Client: The target is a type 1 glutamine amidotransferase-like domain-containing protein from Acidimicrobiia.

Target sequence: MVPTAAAYEHPERAVATATEWFAGLGGKAVALDVLRRADALDPDRAATVRAARFVYLSGGSPLHLRSVLKETPVWDALVAAWDDGAVVAGSSAGAMVLCDPMVDPRGGAFTVGLGLVVNLAVLAHAEPDVARDHLHHRTLELASAGLPVAAITERTALLRDPDGSWRAAGAGSVRVFVDGEEAGLDALP

Starting binder: MYVPPLNSGVGMMVFEVEDDAPLSRSIILMSPDEDIEDEDIVEMAFVTIDEDGIVSVEFKDVDLNN

A model of the two together, with the target as the first chain:
């Protein structure tokens, strides 16, 4: 159980609820305060991430998350843990920043992301009809040739399984666009 | 689109599970519901991992007052 976007009002309470739930199952959940780049340079935090079996990125700003994590021991530890079989999850800004390229939320253009998933960009909070969100529509117009852009509606997850295949879960849908035309999940890298 | 910030010390959560937890290497990219306006209700993603490392995700509304 991990808190999502609605936790912004009381994030500490949501974290406490999740921590107690995991303790009841014999697991251990640790909220790691990585608010500034100095936190991401801390070798103790990196060691904690390296030992994890599930790592979750929440966040408000994908640009801030990138500036904190890029080229840091905490980021390297996340990648190494994932390579060793951990699950990595991100919601909203966390989902966007895990990809490379990443959508710049201010204008809808593309910039560099952290690149756990390369050659994919995601749009969080997408409308079922993507054209109704003018910023998202502009993002699709700006995408480089051949780049898949996955638009993920609310209460929905895009999952990459261990064998590299993709599927959607949740209440909504995931629509993939390549060169302005809708494609299937098999277009994802 | 505006994504609400999680300012109160939650940028990353890590979970250590029992020694024989299944290996997965899955990636979960989530789009939460922004429209929950009750400060005591939070949407949570319940993630389970089976023996083969395949994840399942279910979104639920949780009352923090329980």

Consultant: All structures and binding effects here are computed, not measured, and may be mistaken.

Client: What happens to binding with Tyr2Phe, Arg25Lys and Ser31Thr? Binder Tyr2 has no steady contact, loop Arg25 salt-bridges target Asp83, and strand Ser31 hydrogen-bonds the target backbone at His125, Ile152 and Thr153.

Consultant: Predicted binding is roughly unchanged, so the start remains our reference. Lys25 keeps the salt bridge and Thr31 the bonds to His125 and Ile152, suggesting the essential chemistry survives.

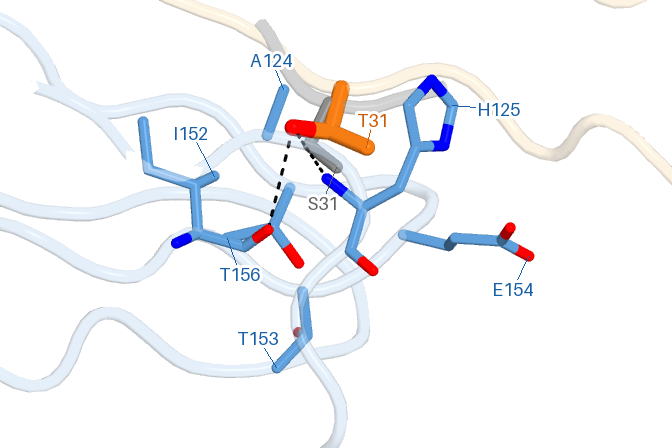
Ser31Thr near target His125, Ile152 and Thr153, with the old side chain gray, the new orange and target residues blue. Only one of the repeated predictions is pictured each time, with dashes for its possible hydrogen bonds; a bond that most other predictions lack is treated as absent in the text.

Client: Do Arg25Leu, Ser26Pro and Phe59Asn make a better binder? Arg25 pairs with target Asp83, Ser26 bonds to target Val88's backbone, and strand Phe59 lies against target Arg155 through Ala157.

Consultant: No, a much worse one by prediction, with no reliable placement. Losing a charge, a backbone hydrogen-bond donor and an aromatic ring could each contribute.

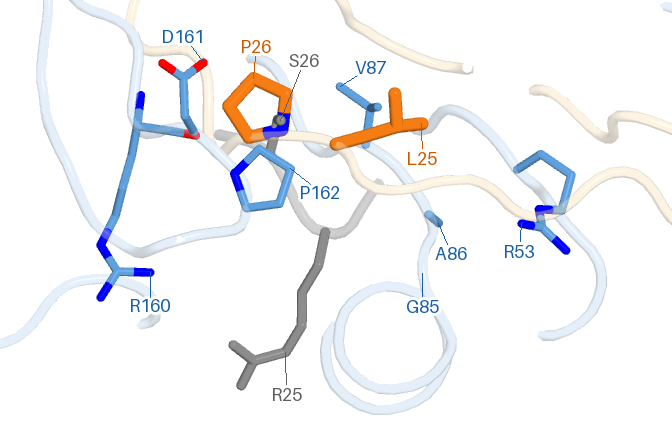
Arg25Leu and Ser26Pro, overlaid on the reference pose, near target Gly85, Val87 and Arg160.

Client: Is Ile27Leu with Ser31Gly and Phe59Met a gain or a loss? Strand Ile27 nestles against target Trp82, Leu116 and Val117, Ser31 bonds to target backbone, and Phe59 covers target Ala157 and Gly170.

Consultant: A predicted loss. Leu27 trades those neighbours for target Val88, Gly31 has no hydroxyl to bond with, and Met59 misses Gly170. The fit probably loosens in several places.

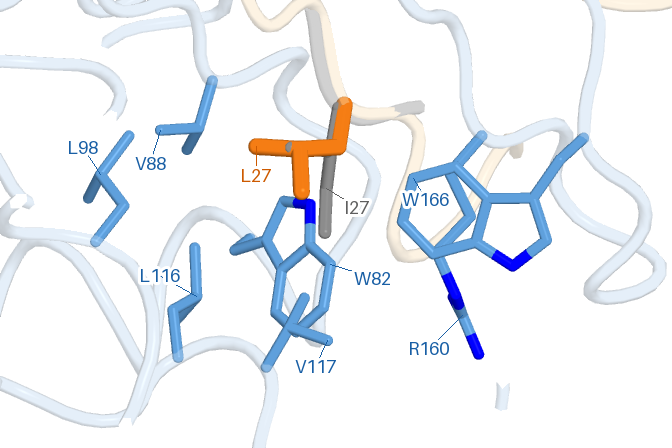
Ile27Leu among target Trp82, Val88, Leu116 and Val117.

Client: What if we go with Gly11Lys, Glu16Thr, Val17Pro and Ser31Thr? Gly11 and Glu16 make backbone bonds to target Ser58 and Lys28, loop Val17 grazes target Arg53, and Ser31 touches target Ala124 and Ile152.

Consultant: Predicted binding improves, and this becomes the reference. Both backbone bonds persist, Pro17 settles against Arg53, and Thr31 contacts target His125 and Ile152 through Glu154. Closer packing may help, though Thr31 also appeared in the neutral mutant.

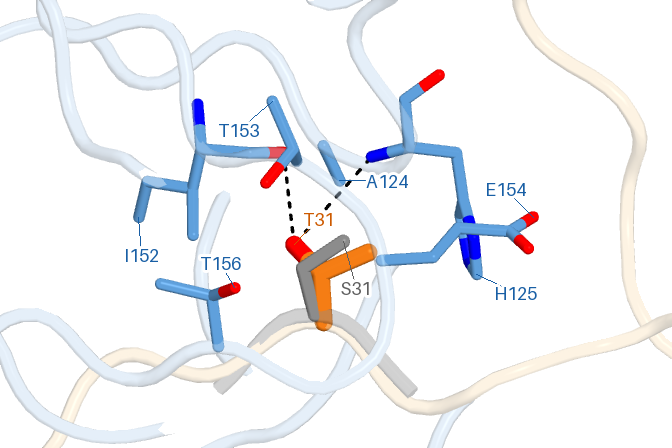
Ser31Thr beside target Ala124, His125, Ile152 and Glu154.

Client: Do Lys11Tyr, Ser26Tyr and Ile49Val improve the binder? Lys11 bonds to target Ser58, while Ser26 and strand Ile49 both touch target Val87.

Consultant: No, it is predicted to be far worse. Tyr11 reaches target Val15 and Tyr26 target Asp161 and Pro162, but Val49 loses Val87. Perhaps the added bulk fits poorly, or that hydrophobic contact matters.

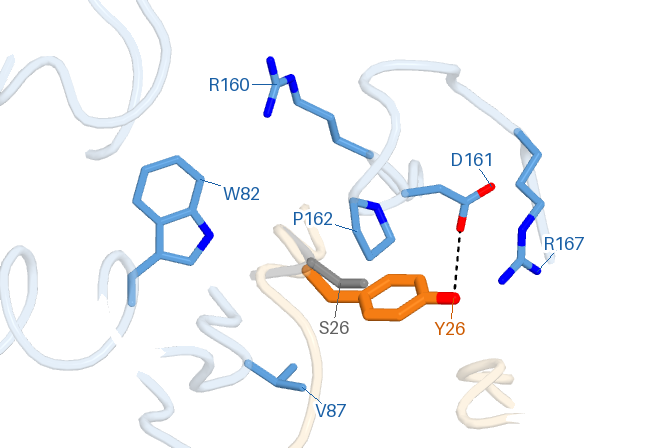
Ser26Tyr near target Val87, Asp161 and Pro162.

Client: Would you call Lys11Pro, Thr16Glu and Arg25Asn a gain or a loss? The first two residues bond to target backbone, and Arg25 pairs with target Asp83.

Consultant: The predictions point to a loss. Pro11 gains target Val34 and Leu35 and Glu16 keeps its bond, but short, neutral Asn25 gives up the salt bridge, a plausible cause.

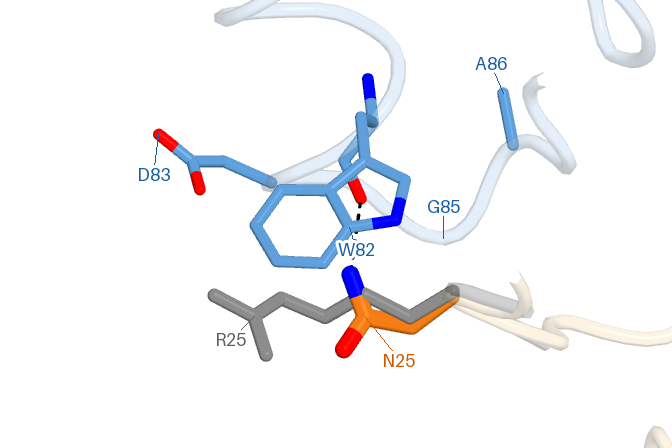
Arg25Asn beside target Trp82 and Asp83.

Client: What happens with Tyr2Phe, Pro4Val and Val14Pro? In the binder's first strand, Tyr2 only brushes the target and Pro4 has no steady contact. In the second, Val14 touches target Val30, Val49, Ala52 and Val55.

Consultant: Predicted binding improves greatly, making this the reference. Phe2 meets target Phe22 and Phe54, Val4 meets target Phe54 and Tyr56, and Pro14 fits against target Val30, Leu32, Thr48 and Val49. Valine suits strands better than proline and may help the first strand cover this aromatic patch, but no mutation is tested alone.

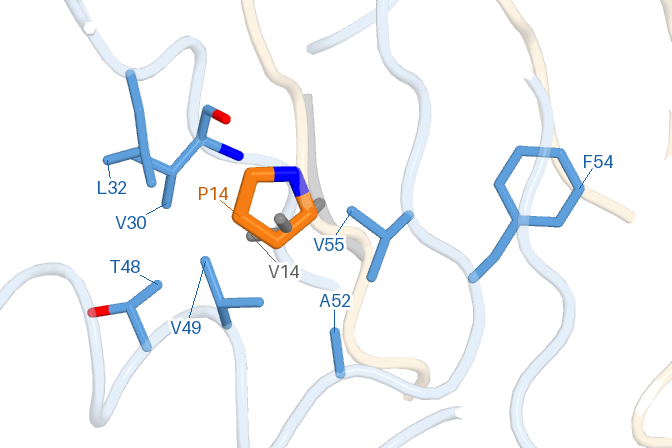
Val14Pro among target Val30, Leu32, Thr48 and Val49.

Client: Do Pro5Ile, Pro14Ile and Glu37Asp make it better? Pro5 rests on target helix residues Ala14 and Ala18, Pro14 on target Val30 through Leu32's stretch and Thr48, and loop Glu37 has no steady partner.

Consultant: No, far worse in the prediction. Ile5 adds target Val15, while Ile14 exchanges Val30 and Thr48 for target Ala52 and Val55. The prolines may hold a useful backbone shape; contacts alone explain little.

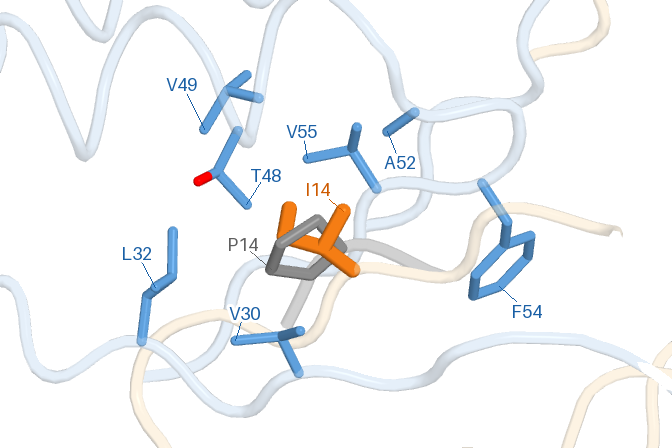
Pro14Ile near target Val30, Thr48, Ala52 and Val55.

Client: Are Val4Pro, Thr16Glu, Pro17Val and Thr31Ser together a gain or a loss? Their present target partners include Phe54 and Tyr56, Lys28, Phe22 and Arg53, and His125, respectively.

Consultant: Seemingly a large loss in modelled binding. Pro4 and Val17 have no steady contacts, and binder Phe2 and Val3 lose packing too. The first strand probably lifts away from the aromatic patch.

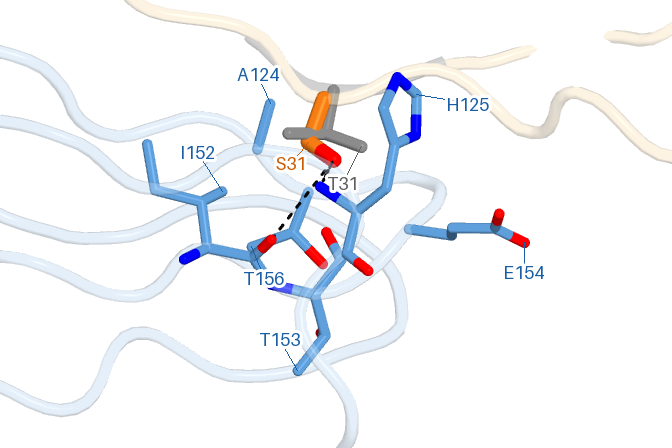
Thr31Ser near target Ala124, His125 and Ile152.

Client: What do Arg25Asn, Thr31His, Met44Gln and Phe46Tyr do to binding? Arg25 pairs with target Asp83, Thr31 sits by target His125, and strand residues Met44 and Phe46 touch target Ala18 and Trp21, respectively.

Consultant: Predicted binding gets much weaker, and the binder shifts. Asn25 lands by His125, His31 moves over to Asp83, and Gln44 and Tyr46 lose their packing. Histidine may be too large for threonine's site.

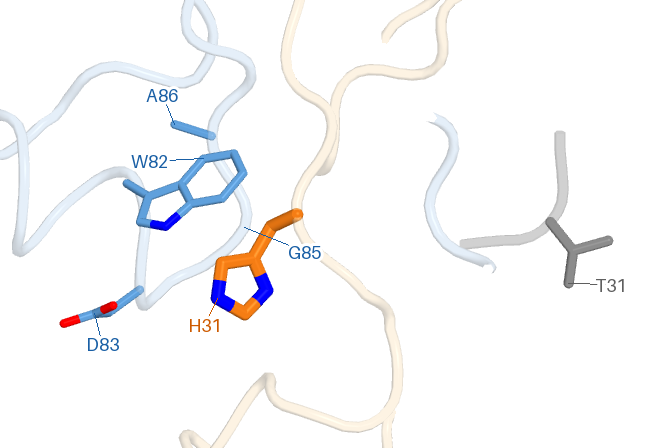
Thr31His near target Trp82, Asp83 and Gly85, with the reference overlaid on the mutant's pose.

Client: Do Met13Arg, Pro32Gln and Leu64Phe make a better binder? Strand Met13 lies on target Tyr56, loop Pro32 on target His125, and tail Leu64 on target Arg13, Ala14 and Thr17.

Consultant: No, the prediction is far worse. Arg13 gains a salt bridge with target Asp33 but stops packing on Tyr56, Gln32 keeps only a backbone bond to His125, and Phe64 moves to target Ala18. The bridge apparently cannot repay the disturbed packing.

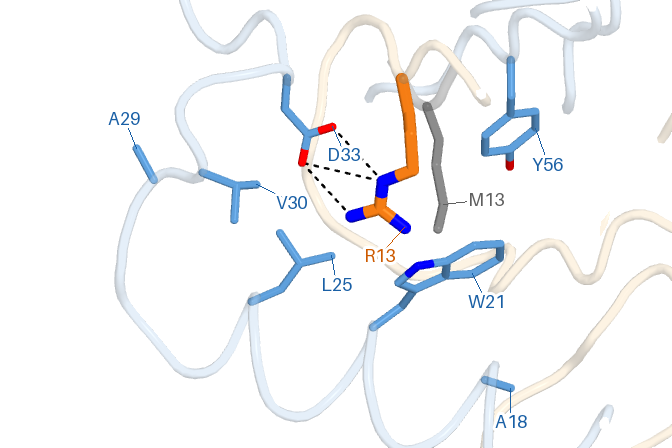
Met13Arg near target Asp33 and Tyr56.

Client: Gain or loss for Met13Leu, Thr16Glu, Arg25Asn and Pro32Val? These residues now contact target Tyr56, Lys28, Asp83 and His125, respectively.

Consultant: A large predicted loss. Leu13 keeps Tyr56 and adds target Ala29 through Ala31, but Asn25 lacks the salt bridge and Val32 no longer packs on His125. Those losses may outweigh the additions.

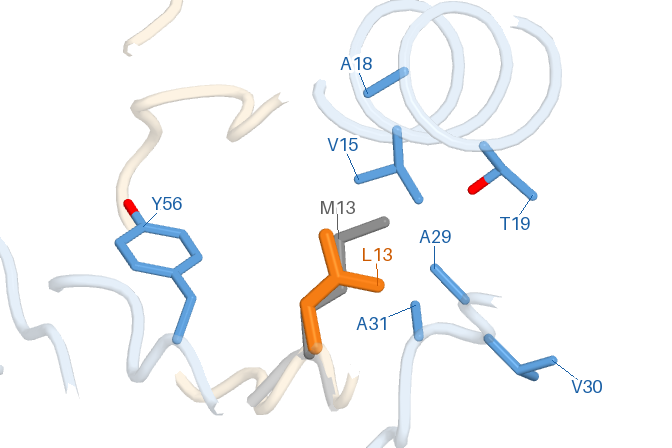
Met13Leu beside target Ala29, Val30, Ala31 and Tyr56.

Client: What happens with Ser26Asp, Met30His, Asp33Gln and Asp52Val? Ser26 touches target Val87, strand Met30 lies on target Tyr56, loop Asp33 salt-bridges target Arg155, and Asp52 skims target Pro162.

Consultant: Binding is expected to weaken sharply. Asp26 brings negative charge near target Asp161, His30 replaces packing on Tyr56 with a hydrogen bond, and Gln33 only hydrogen-bonds and packs against Arg155. Poorer charge matching may be responsible.

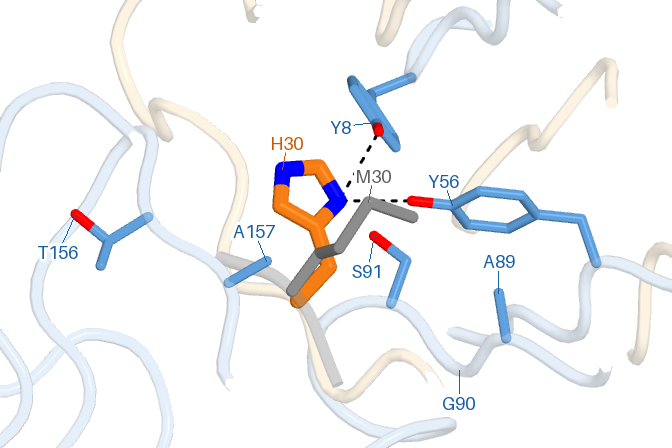
Met30His among target Tyr56, Ser91 and Ala157.

Client: Is the binder better with Phe15Val, Arg25Trp and Glu43Arg? Strand Phe15 fits against target Phe22, Ala29 and Phe54. Arg25 and strand Glu43 salt-bridge target Asp83 and Arg155, respectively.

Consultant: No, it is predicted to be much worse, with no dependable pose. Likely costs are a missing aromatic ring, two lost salt bridges and a positive charge facing Arg155.

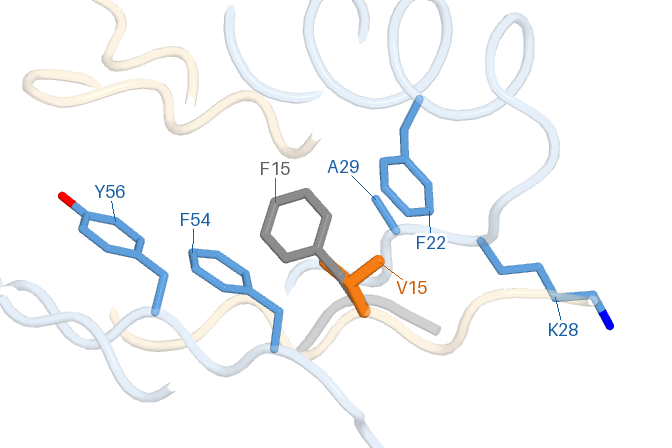
Phe15Val near target Phe22, Ala29 and Phe54.

Client: How would you judge Glu18Ile, Arg25Asn, Pro32Asp and Glu37Asp, all in loops? Glu18 contacts target Gly26, Arg25 target Asp83 and Pro32 target His125, while Glu37 has no steady partner.

Consultant: Seemingly a loss in predicted binding. Ile18 keeps Gly26, and Asp32 hydrogen-bonds target Ser92 but stops packing on His125. Asn25 again lacks the salt bridge, which may contribute.

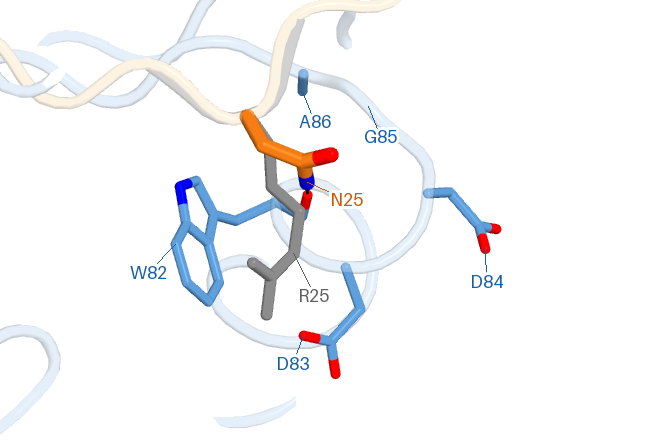
Arg25Asn near target Trp82, Asp83 and Gly85.

Client: What if we take Glu18Met, Gly53Leu, Phe59Asn and Asn65Asp? Glu18 touches target Gly26, Gly53 grazes target Pro162, Phe59 covers target Arg155 through Ala157, and Asn65 hydrogen-bonds target Arg13.

Consultant: Predicted binding falls steeply, and no trustworthy pose emerges. Both mutants carrying Asn59 end this way, hinting that the site needs hydrophobic cover, though replacing flexible Gly53 could also strain the binder.

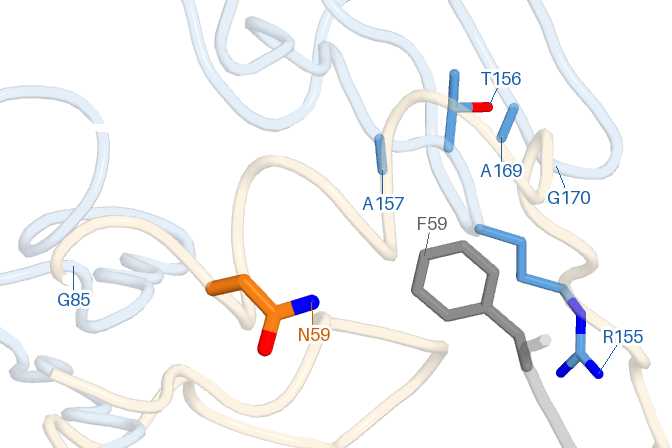
Phe59Asn, overlaid on the reference pose, near target Arg155, Ala157 and Gly170.

Client: Do Phe15Tyr, Val55Met and Asp61Asn make a better binder? Phe15 contacts target Phe22 and Phe54. In the last strand, Val55 touches target Val87 and Leu159, and Asp61 salt-bridges target Arg155.

Consultant: No, a far worse one by prediction. Tyr15 and Met55 keep their partners, Asn61 makes only a hydrogen bond, and binder Ser26 and Ile49 leave Val87. The lost charge or a hydroxyl among nonpolar neighbours may hurt, but the contacts hardly explain so large a drop.

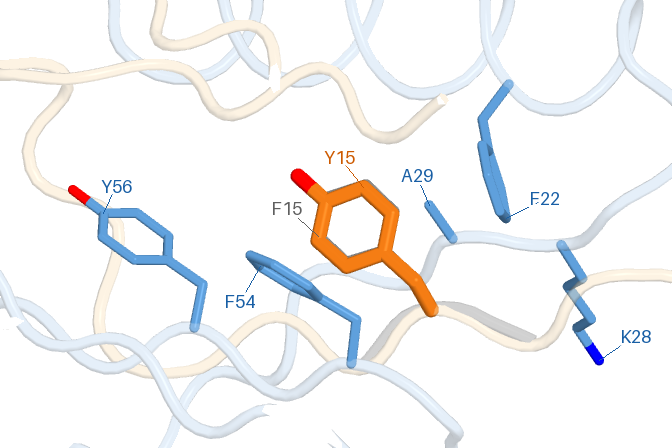
Phe15Tyr near target Phe22, Ala29 and Phe54.

Client: Which design is best overall?

Consultant: The reference carrying Tyr2Phe, Pro4Val, Gly11Lys, Val14Pro, Glu16Thr, Val17Pro and Ser31Thr, predicted to bind far better than the start: MFVVPLNSGVKMMPFTPEDDAPLSRSIILMTPDEDIEDEDIVEMAFVTIDEDGIVSVEFKDVDLNN

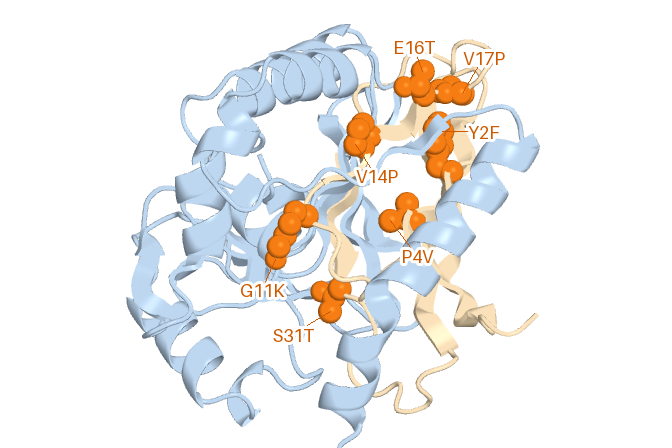
The final complex, with the target pale blue, the binder pale orange and side chains that differ from the start as orange spheres.

Client: So what does this target want from a binder?

Consultant: The predictions favor binder strands that pair with the target's backbone, around positions 12 to 16 and 27 to 31, and hydrophobic side chains that fit closely. Binder Phe2, Val4 and Phe15 cover the aromatic patch of target Phe22, Phe54 and Tyr56, with Met13 and Met30 also on Tyr56. Binder Ile27 sits by target Trp82, Ile49 by target Val87, and Phe59 by target Ala157. Prolines appear to suit binder positions 5, 14, 17 and 32.

For polar contacts, they favor a positive side chain at binder position 25 for target Asp83, serine or threonine at 31, and acids at 33, 43 and 61 for target Arg155. They disfavor proline at 4, bulk or negative charge at 26, polar replacements at hydrophobic sites and the removal of salt bridges. Because every mutant combines changes, each preference remains an inference.